# Exploring a minibinder interface with ThiS

The binder covers a patch of ThiS, a bacterial thiamine biosynthesis protein, where nonpolar side chains on strands and loops lie among charged residues. All structures and outcomes here come from computation and have not been checked in the laboratory.

Target sequence: MAGSSAGGLPAGPGFATFSAMAATIAIEVNGERREVPAPATVADLLARIGLDPRKVAVERNLEIVPRSTYATTALAAGDRLEIVHFIGGG

Starting 89-residue binder: ELFDVVVTITVSPTIIVLGFALLRDGEVVGYFEIMRARGRYHADFLDANLNLLREYPNLSKEEAKEIFDEVMRDHREFAKKYEDIIFNF

Backbone model:
């Protein structure tokens, strides 16, 4: 069992393979903290939260993310994103 | 041709987004999106199914205004308040 250090389990040989399975990064989306698997792109985030990339605008760290770059823009821990709809229900 | 539009105005603490439907004879033929963040601008044209047709990233205010003025050339009264929102707010 690959365990956390909770409960005082003894330190064993490293379980490096498990650390790769559990890797996440913490980001902020619309003012709320979210953990996402790493590595992830803006496109991966949009798919994970169920947003249609054609219908949203994305700002990352105070810079507009061009639509053509969603699939190649990597997220990093501490990133701050604003995701908004540009077309409202009329 | 811009005739009648559904305007989307989305303002967050850090970004302003305006979206406009472009109409011909009452039918949507595409969309124009213009955005401002941190003094930089971005403009898009999308087809009627919201697929990206053309993208103008990382524009200055002057460059973005040139594109906005061209899109709104025949609808200057309609455009005035949205011009203030994106360029002067």
């Amino acid at each position: 069992m690959a365990g956390s250090s909770a409960g005082g389990l003894p330190a064993g040989p490293g379980f490096a393979t498990f650390s790769a399975m559990a890797a996440t990064i913490a980001i902020e989306v619309n003012g709320e903290r979210r953990e996402v698997p790493a590595p992830a792109t803006v496109a991966d985030l949009l798919a994970r939260i169920g947003l249609d990339p054609r219908k949203v605008a994305v700002e990352r760290n105070l810079e507009i993310v061009p639509r053509s770059t969603y699939a190649t823009t990597a997220l990093a821990a501490g990133d701050r994103l604003e995701i908004v709809h540009f077309i409202g229900g009329g | 041709e811009l005739f009648d539009v559904v305007v989307t105005i989305t303002v967050s603490p850090t970004i302003i987004v305006l979206g406009f439907a472009l109409l011909r004879d009452g039918e949507v033929v595409g969309y124009f999106e213009i955005m401002r963040a941190r003094g930089r601008y971005h403009a898009d044209f999308l087809d009627a199914n919201l697929n990206l047709l053309r993208e103008y990233p990382n524009l200055s205010k002057e460059e973005a205004k040139e594109i906005f003025d061209e899109v709104m050339r025949d609808h200057r009264e309609f455009a005035k308040k949205y011009e203030d929102i994106i360029f002067n707010f």

Each round alters the parent sequence, meaning the best binder so far. Substitutions are always in the binder.

## Round 1: D44I

Problem: Strand residue D44 forms a salt bridge with target R67. What does D44I do?

Solution: Predicted affinity falls. Isoleucine only grazes R67, and losing the charge pair probably explains the cost.

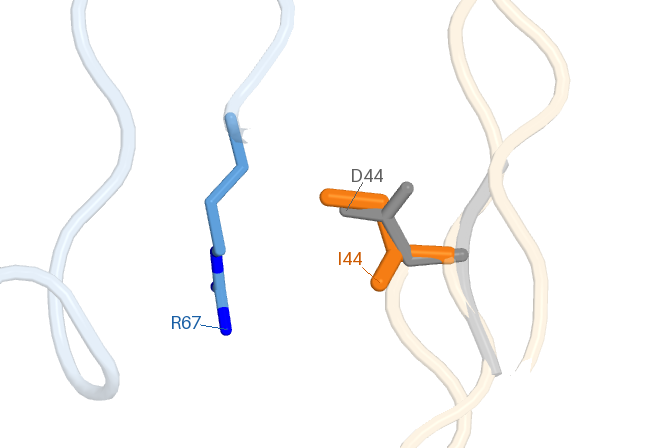
D44I beside target R67, with the old side chain gray, the new one orange and target residues blue. Here and below, any dashes link polar atoms that lie close in one sampled model; the discussion ignores those that don't recur across predictions.

## Round 2: I15Y

Problem: Loop residue I15 rests against target E59. How does I15Y fare?

Solution: It is disfavored by the calculation. The binder cannot be placed reliably, perhaps because the aromatic ring is too bulky here.

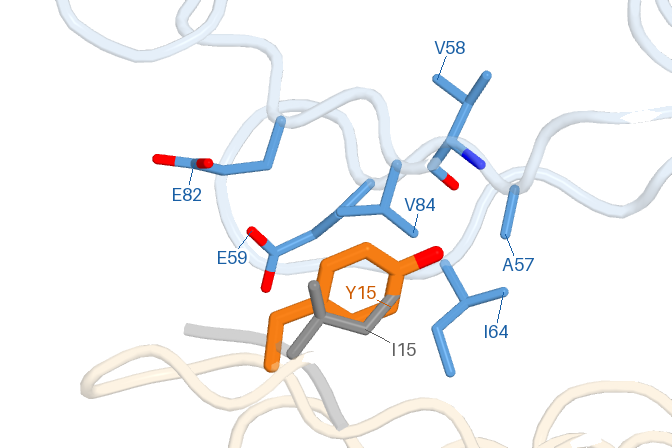
I15Y with target E59, I64, E82 and V84.

## Round 3: H42E

Problem: Strand residue H42 lies against target I64 and P66. What follows from H42E?

Solution: Predicted affinity rises, and H42E enters the parent sequence. Glutamate keeps both contacts, while binder I15 gains target V84. A negative charge may suit the neighborhood of target R67.

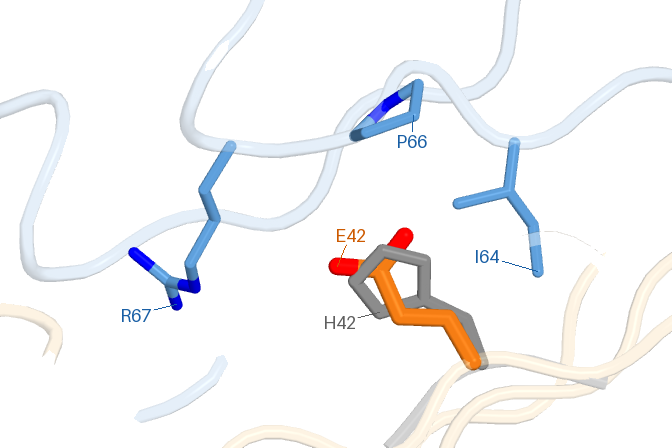
H42E with target I64, P66 and R67.

## Round 4: T10D

Problem: Loop residue T10 touches target V84 and hydrogen-bonds to the H85 backbone. What is the effect of T10D?

Solution: It is predicted to impair binding. Aspartate loses the hydrogen bond and scarcely reaches V84, which binder I15 also leaves. Threonine's hydroxyl and methyl groups seem better matched to this spot.

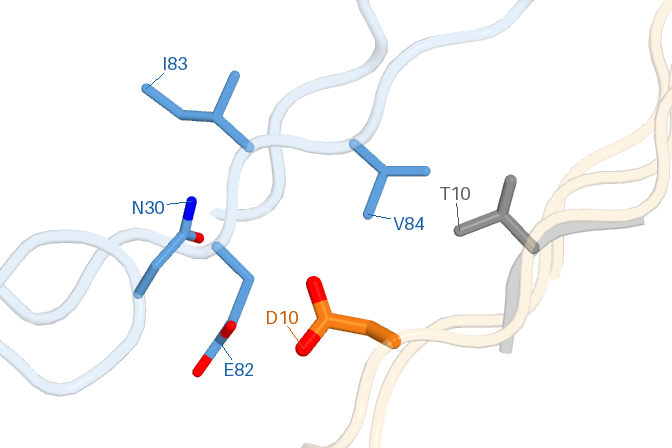
T10D near target E82 and V84, with the old binder laid onto the new pose.

## Round 5: T8E

Problem: Loop residue T8 contacts target F86 and hydrogen-bonds to its backbone. Does T8E matter?

Solution: Predicted affinity is about the same, so the parent sequence stays. Glutamate finds no lasting partner, suggesting that threonine's contacts are dispensable.

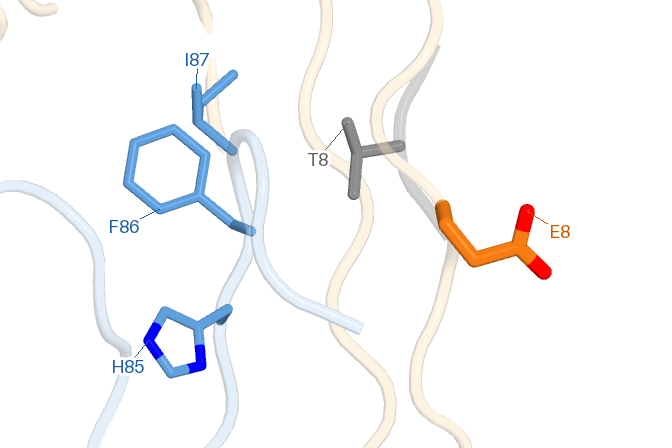
T8E with target H85, F86 and I87.

## Round 6: R36Q

Problem: Strand residue R36 just brushes target I64. What does R36Q change?

Solution: The calculation shows no clear preference, and R36 stays. Glutamine is equally peripheral, which probably explains the indifference.

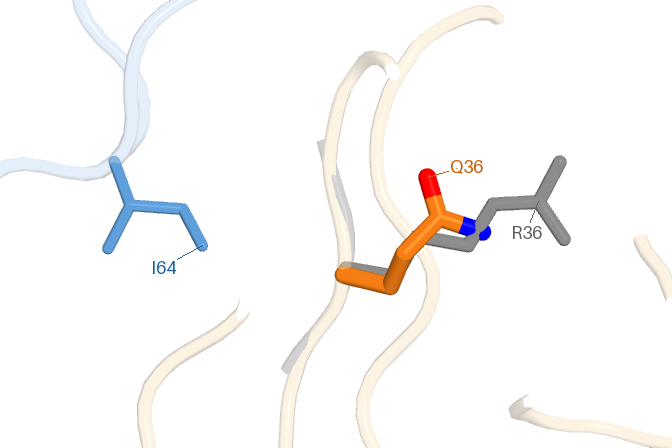
R36Q beside target I64.

## Round 7: N49R

Problem: The backbone of loop residue N49 hydrogen-bonds to target R54. What happens with N49R?

Solution: Predicted affinity falls sharply, and the binding arrangement becomes uncertain. Arginine may disturb the loop's shape or be repelled by target R54 and K55.

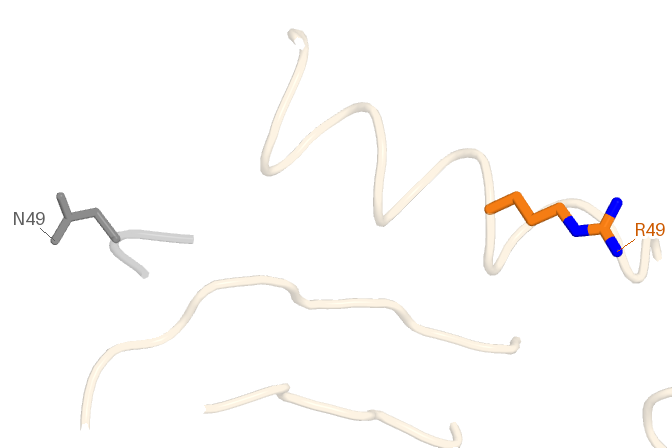
N49R, with the variant laid onto the earlier design's pose.

## Round 8: E33Y

Problem: Strand residue E33 forms a salt bridge with target R67 and touches F86. How does E33Y compare?

Solution: Predicted affinity is lower. Tyrosine keeps F86 but loses the salt bridge, and binder L46 loses R67. The large ring may fit poorly here.

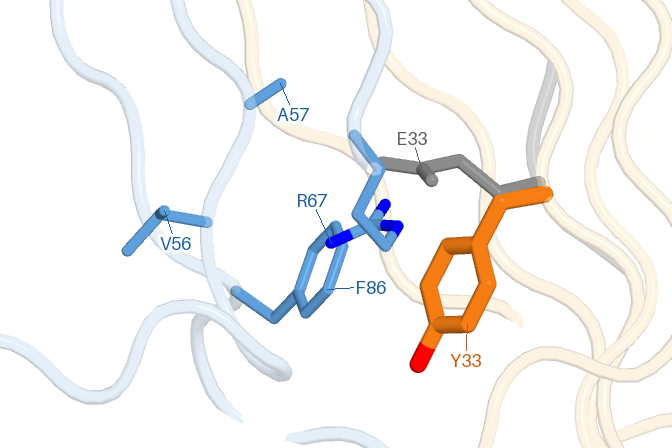
E33Y with target A57, R67 and F86.

## Round 9: V7E and I15L

Problem: Loop residue V7 has no stable partner, while I15 contacts target E59 and V84. What do V7E and I15L do together?

Solution: The pair is predicted to stabilize the complex, and both are carried forward. Leucine retains both contacts, and glutamate lightly touches target I87, G88 and G89. Neither substitution can be credited alone.

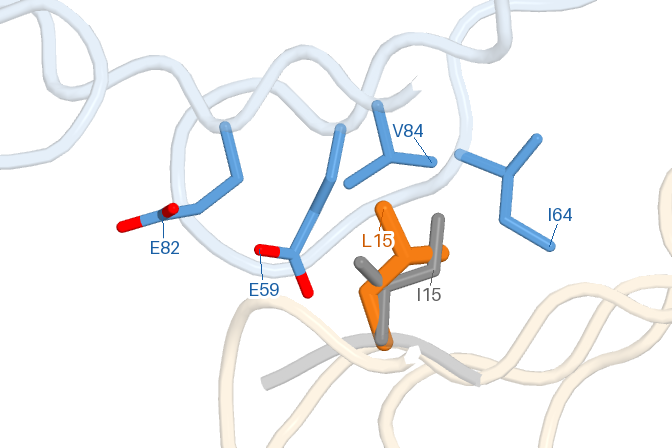
I15L with target E59, I64, E82 and V84.

## Round 10: L46E and L50A

Problem: Strand residue L46 meets target R67 and F86, and loop residue L50 meets target R54, K55 and I87. What comes of L46E with L50A?

Solution: They are strongly disfavored by the calculation. No dependable pose emerges. Removing two leucines plausibly strips away nonpolar packing, though their separate roles are unresolved.

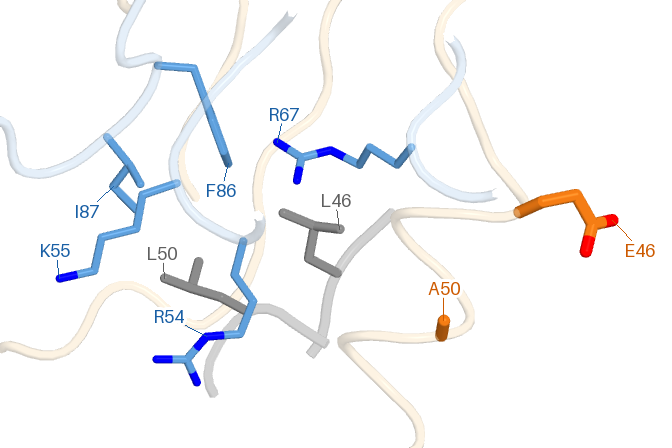
L46E and L50A near target R54, K55, R67, F86 and I87, with the variant laid onto the earlier design's pose.

## Round 11: V17W

Problem: Strand residue V17 sits against target A57, V84 and F86. What does V17W bring?

Solution: It is predicted to destabilize the complex greatly. Tryptophan reaches target V56, A57, V84 and H85, but it loses F86, as do binder E33 and L46. Its bulk probably disrupts the surrounding packing.

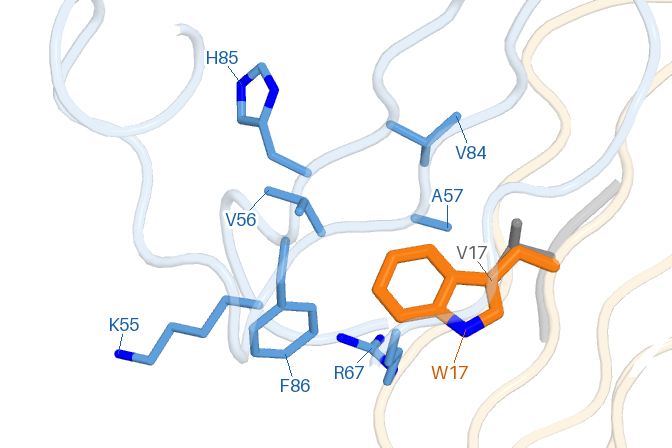
V17W with target V56, A57, V84, H85 and F86.

## Round 12: R38W and L46Q

Problem: Loop residue R38 touches target L62, and L46 touches target R67 and F86. How do R38W and L46Q fare?

Solution: Predicted affinity is much lower. Tryptophan keeps L62, while glutamine trades leucine's contacts for a hydrogen bond to the target R54 backbone. As in round 10, a polar residue at 46 is suspect, but its effect is not isolated.

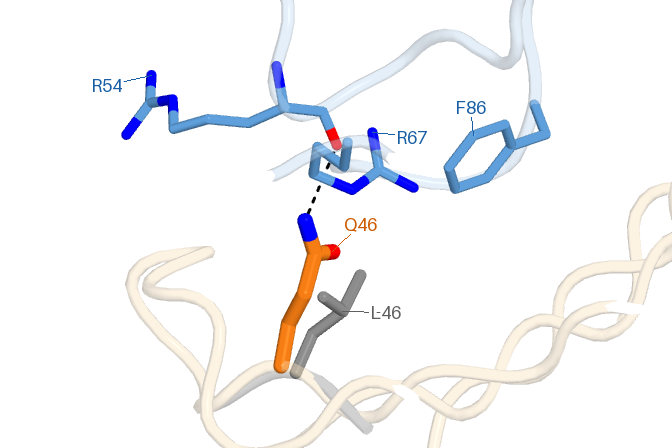
L46Q with target R54, R67 and F86.

## Round 13: E33P

Problem: E33 still pairs with target R67 and contacts F86. What results from E33P?

Solution: The calculation favors it, and it joins the parent sequence. Proline keeps F86 without the salt bridge, while binder L15 gains target E82 and binder E55 gains packing against target R67 and S68. Since tyrosine also loses the bridge, compact shape may be what distinguishes proline.

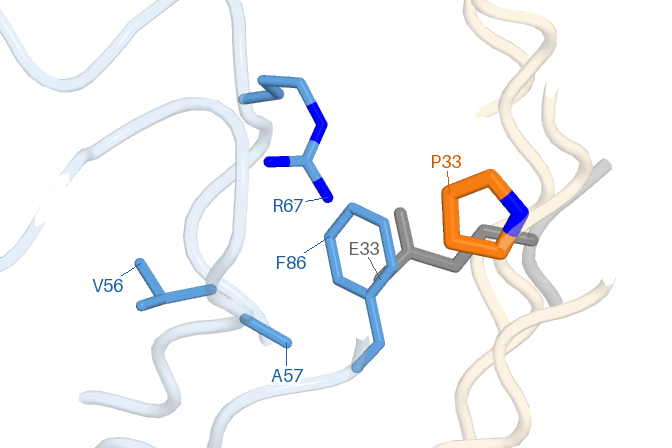
E33P with target A57, R67 and F86.

## Round 14: Y31T

Problem: Strand residue Y31 leans on target I87. What is the outcome of Y31T?

Solution: Predicted affinity falls steeply, and the binder's placement is unclear. Threonine is probably too short to replace the ring's nonpolar contact.

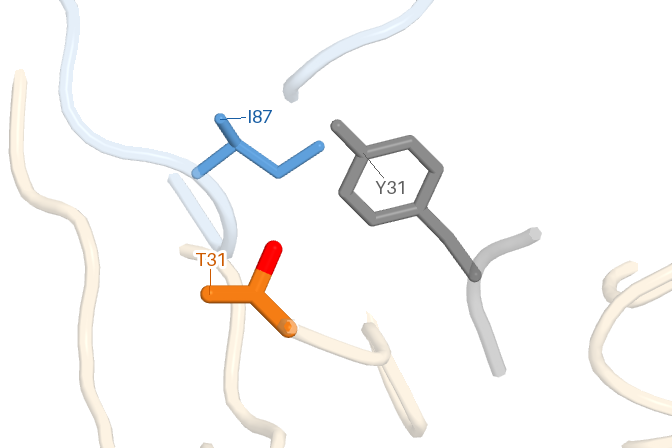
Y31T near target I87, with the variant laid onto the earlier design's pose.

## Round 15: P13R and E42H

Problem: Loop residue P13 has no consistent partner, while E42 contacts target I64 and P66 and hydrogen-bonds to the R67 backbone. What do P13R and E42H do?

Solution: Together they are predicted to impair binding. Arginine only skims target E82, and histidine keeps the packing but loses the hydrogen bond. This agrees with round 3, although P13R may contribute.

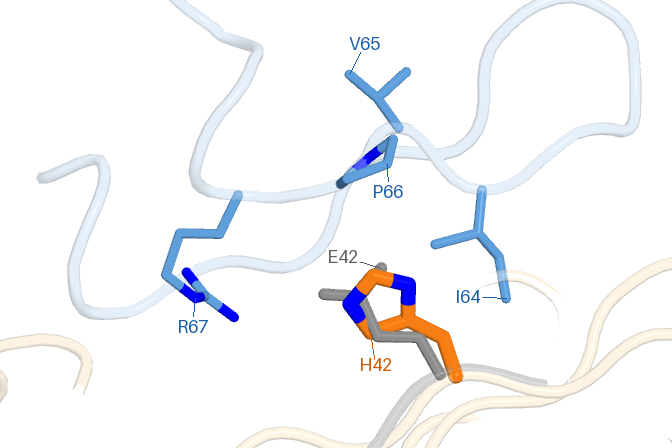
E42H with target I64, P66 and R67.

## Round 16: L50V and P57F

Problem: L50 contacts target R54, K55 and I87, and strand residue P57 meets target P66. How does L50V with P57F compare?

Solution: Predicted affinity is far lower, with no trustworthy pose. Valine may be too short, phenylalanine too large, or both.

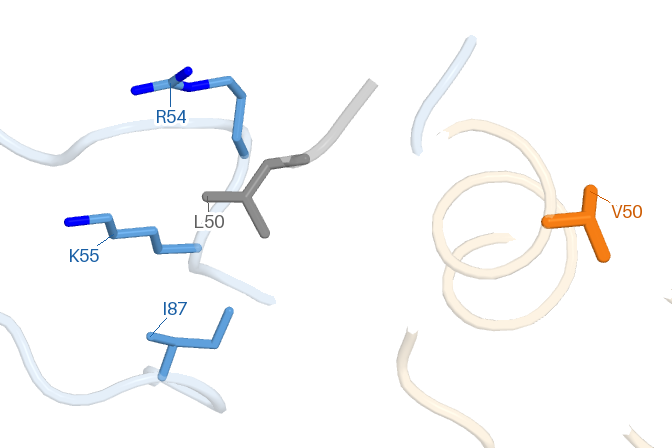
L50V near target R54, K55 and I87, with the variant laid onto the earlier design's pose.

## Round 17: V5L and A43V

Problem: Strand residues V5 and A43 make no persistent target contact. What follows from V5L and A43V?

Solution: Predicted affinity is essentially unchanged, and neither is kept. Both new side chains also stay off the interface, which likely explains the result.

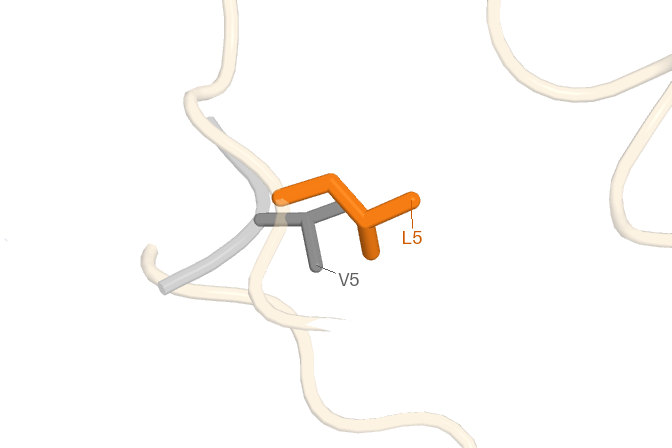
A close-up of V5L in the binder.

## The resulting design

The best design comes from round 13 and carries V7E, I15L, E33P and H42E. The calculation strongly favors it over the start and models its interface confidently. Here binder E7 lies along target H85, F86 and I87 and hydrogen-bonds to the G88 backbone.

Final sequence: ELFDVVETITVSPTLIVLGFALLRDGEVVGYFPIMRARGRYEADFLDANLNLLREYPNLSKEEAKEIFDEVMRDHREFAKKYEDIIFNF

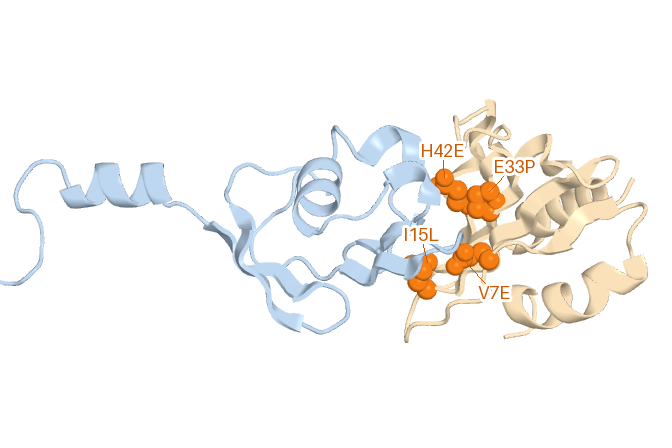
The whole final complex, with the target pale blue, the binder pale orange and side chains that differ from the start as orange spheres.

## What this target wants

The predictions favor closely fitted nonpolar side chains against target A57, V84, F86 and I87: valine at binder position 17, proline at 33, tyrosine at 31 and an aliphatic residue at 15. Leucines at 46 and 50 also appear important, though they are changed only alongside other positions.

Around target R67, the predictions favor acidic binder residues, with D44 forming a salt bridge and E42 reaching the backbone. Binder T10 and N49 are also preferred over the replacements tried.

They disfavor large aromatic substitutions at binder positions 15, 17 and 33, a small residue at 31, aspartate at 10, isoleucine at 44 and arginine at 49. Positions 5, 8, 36 and 43 tolerate the changes tried without a predicted gain.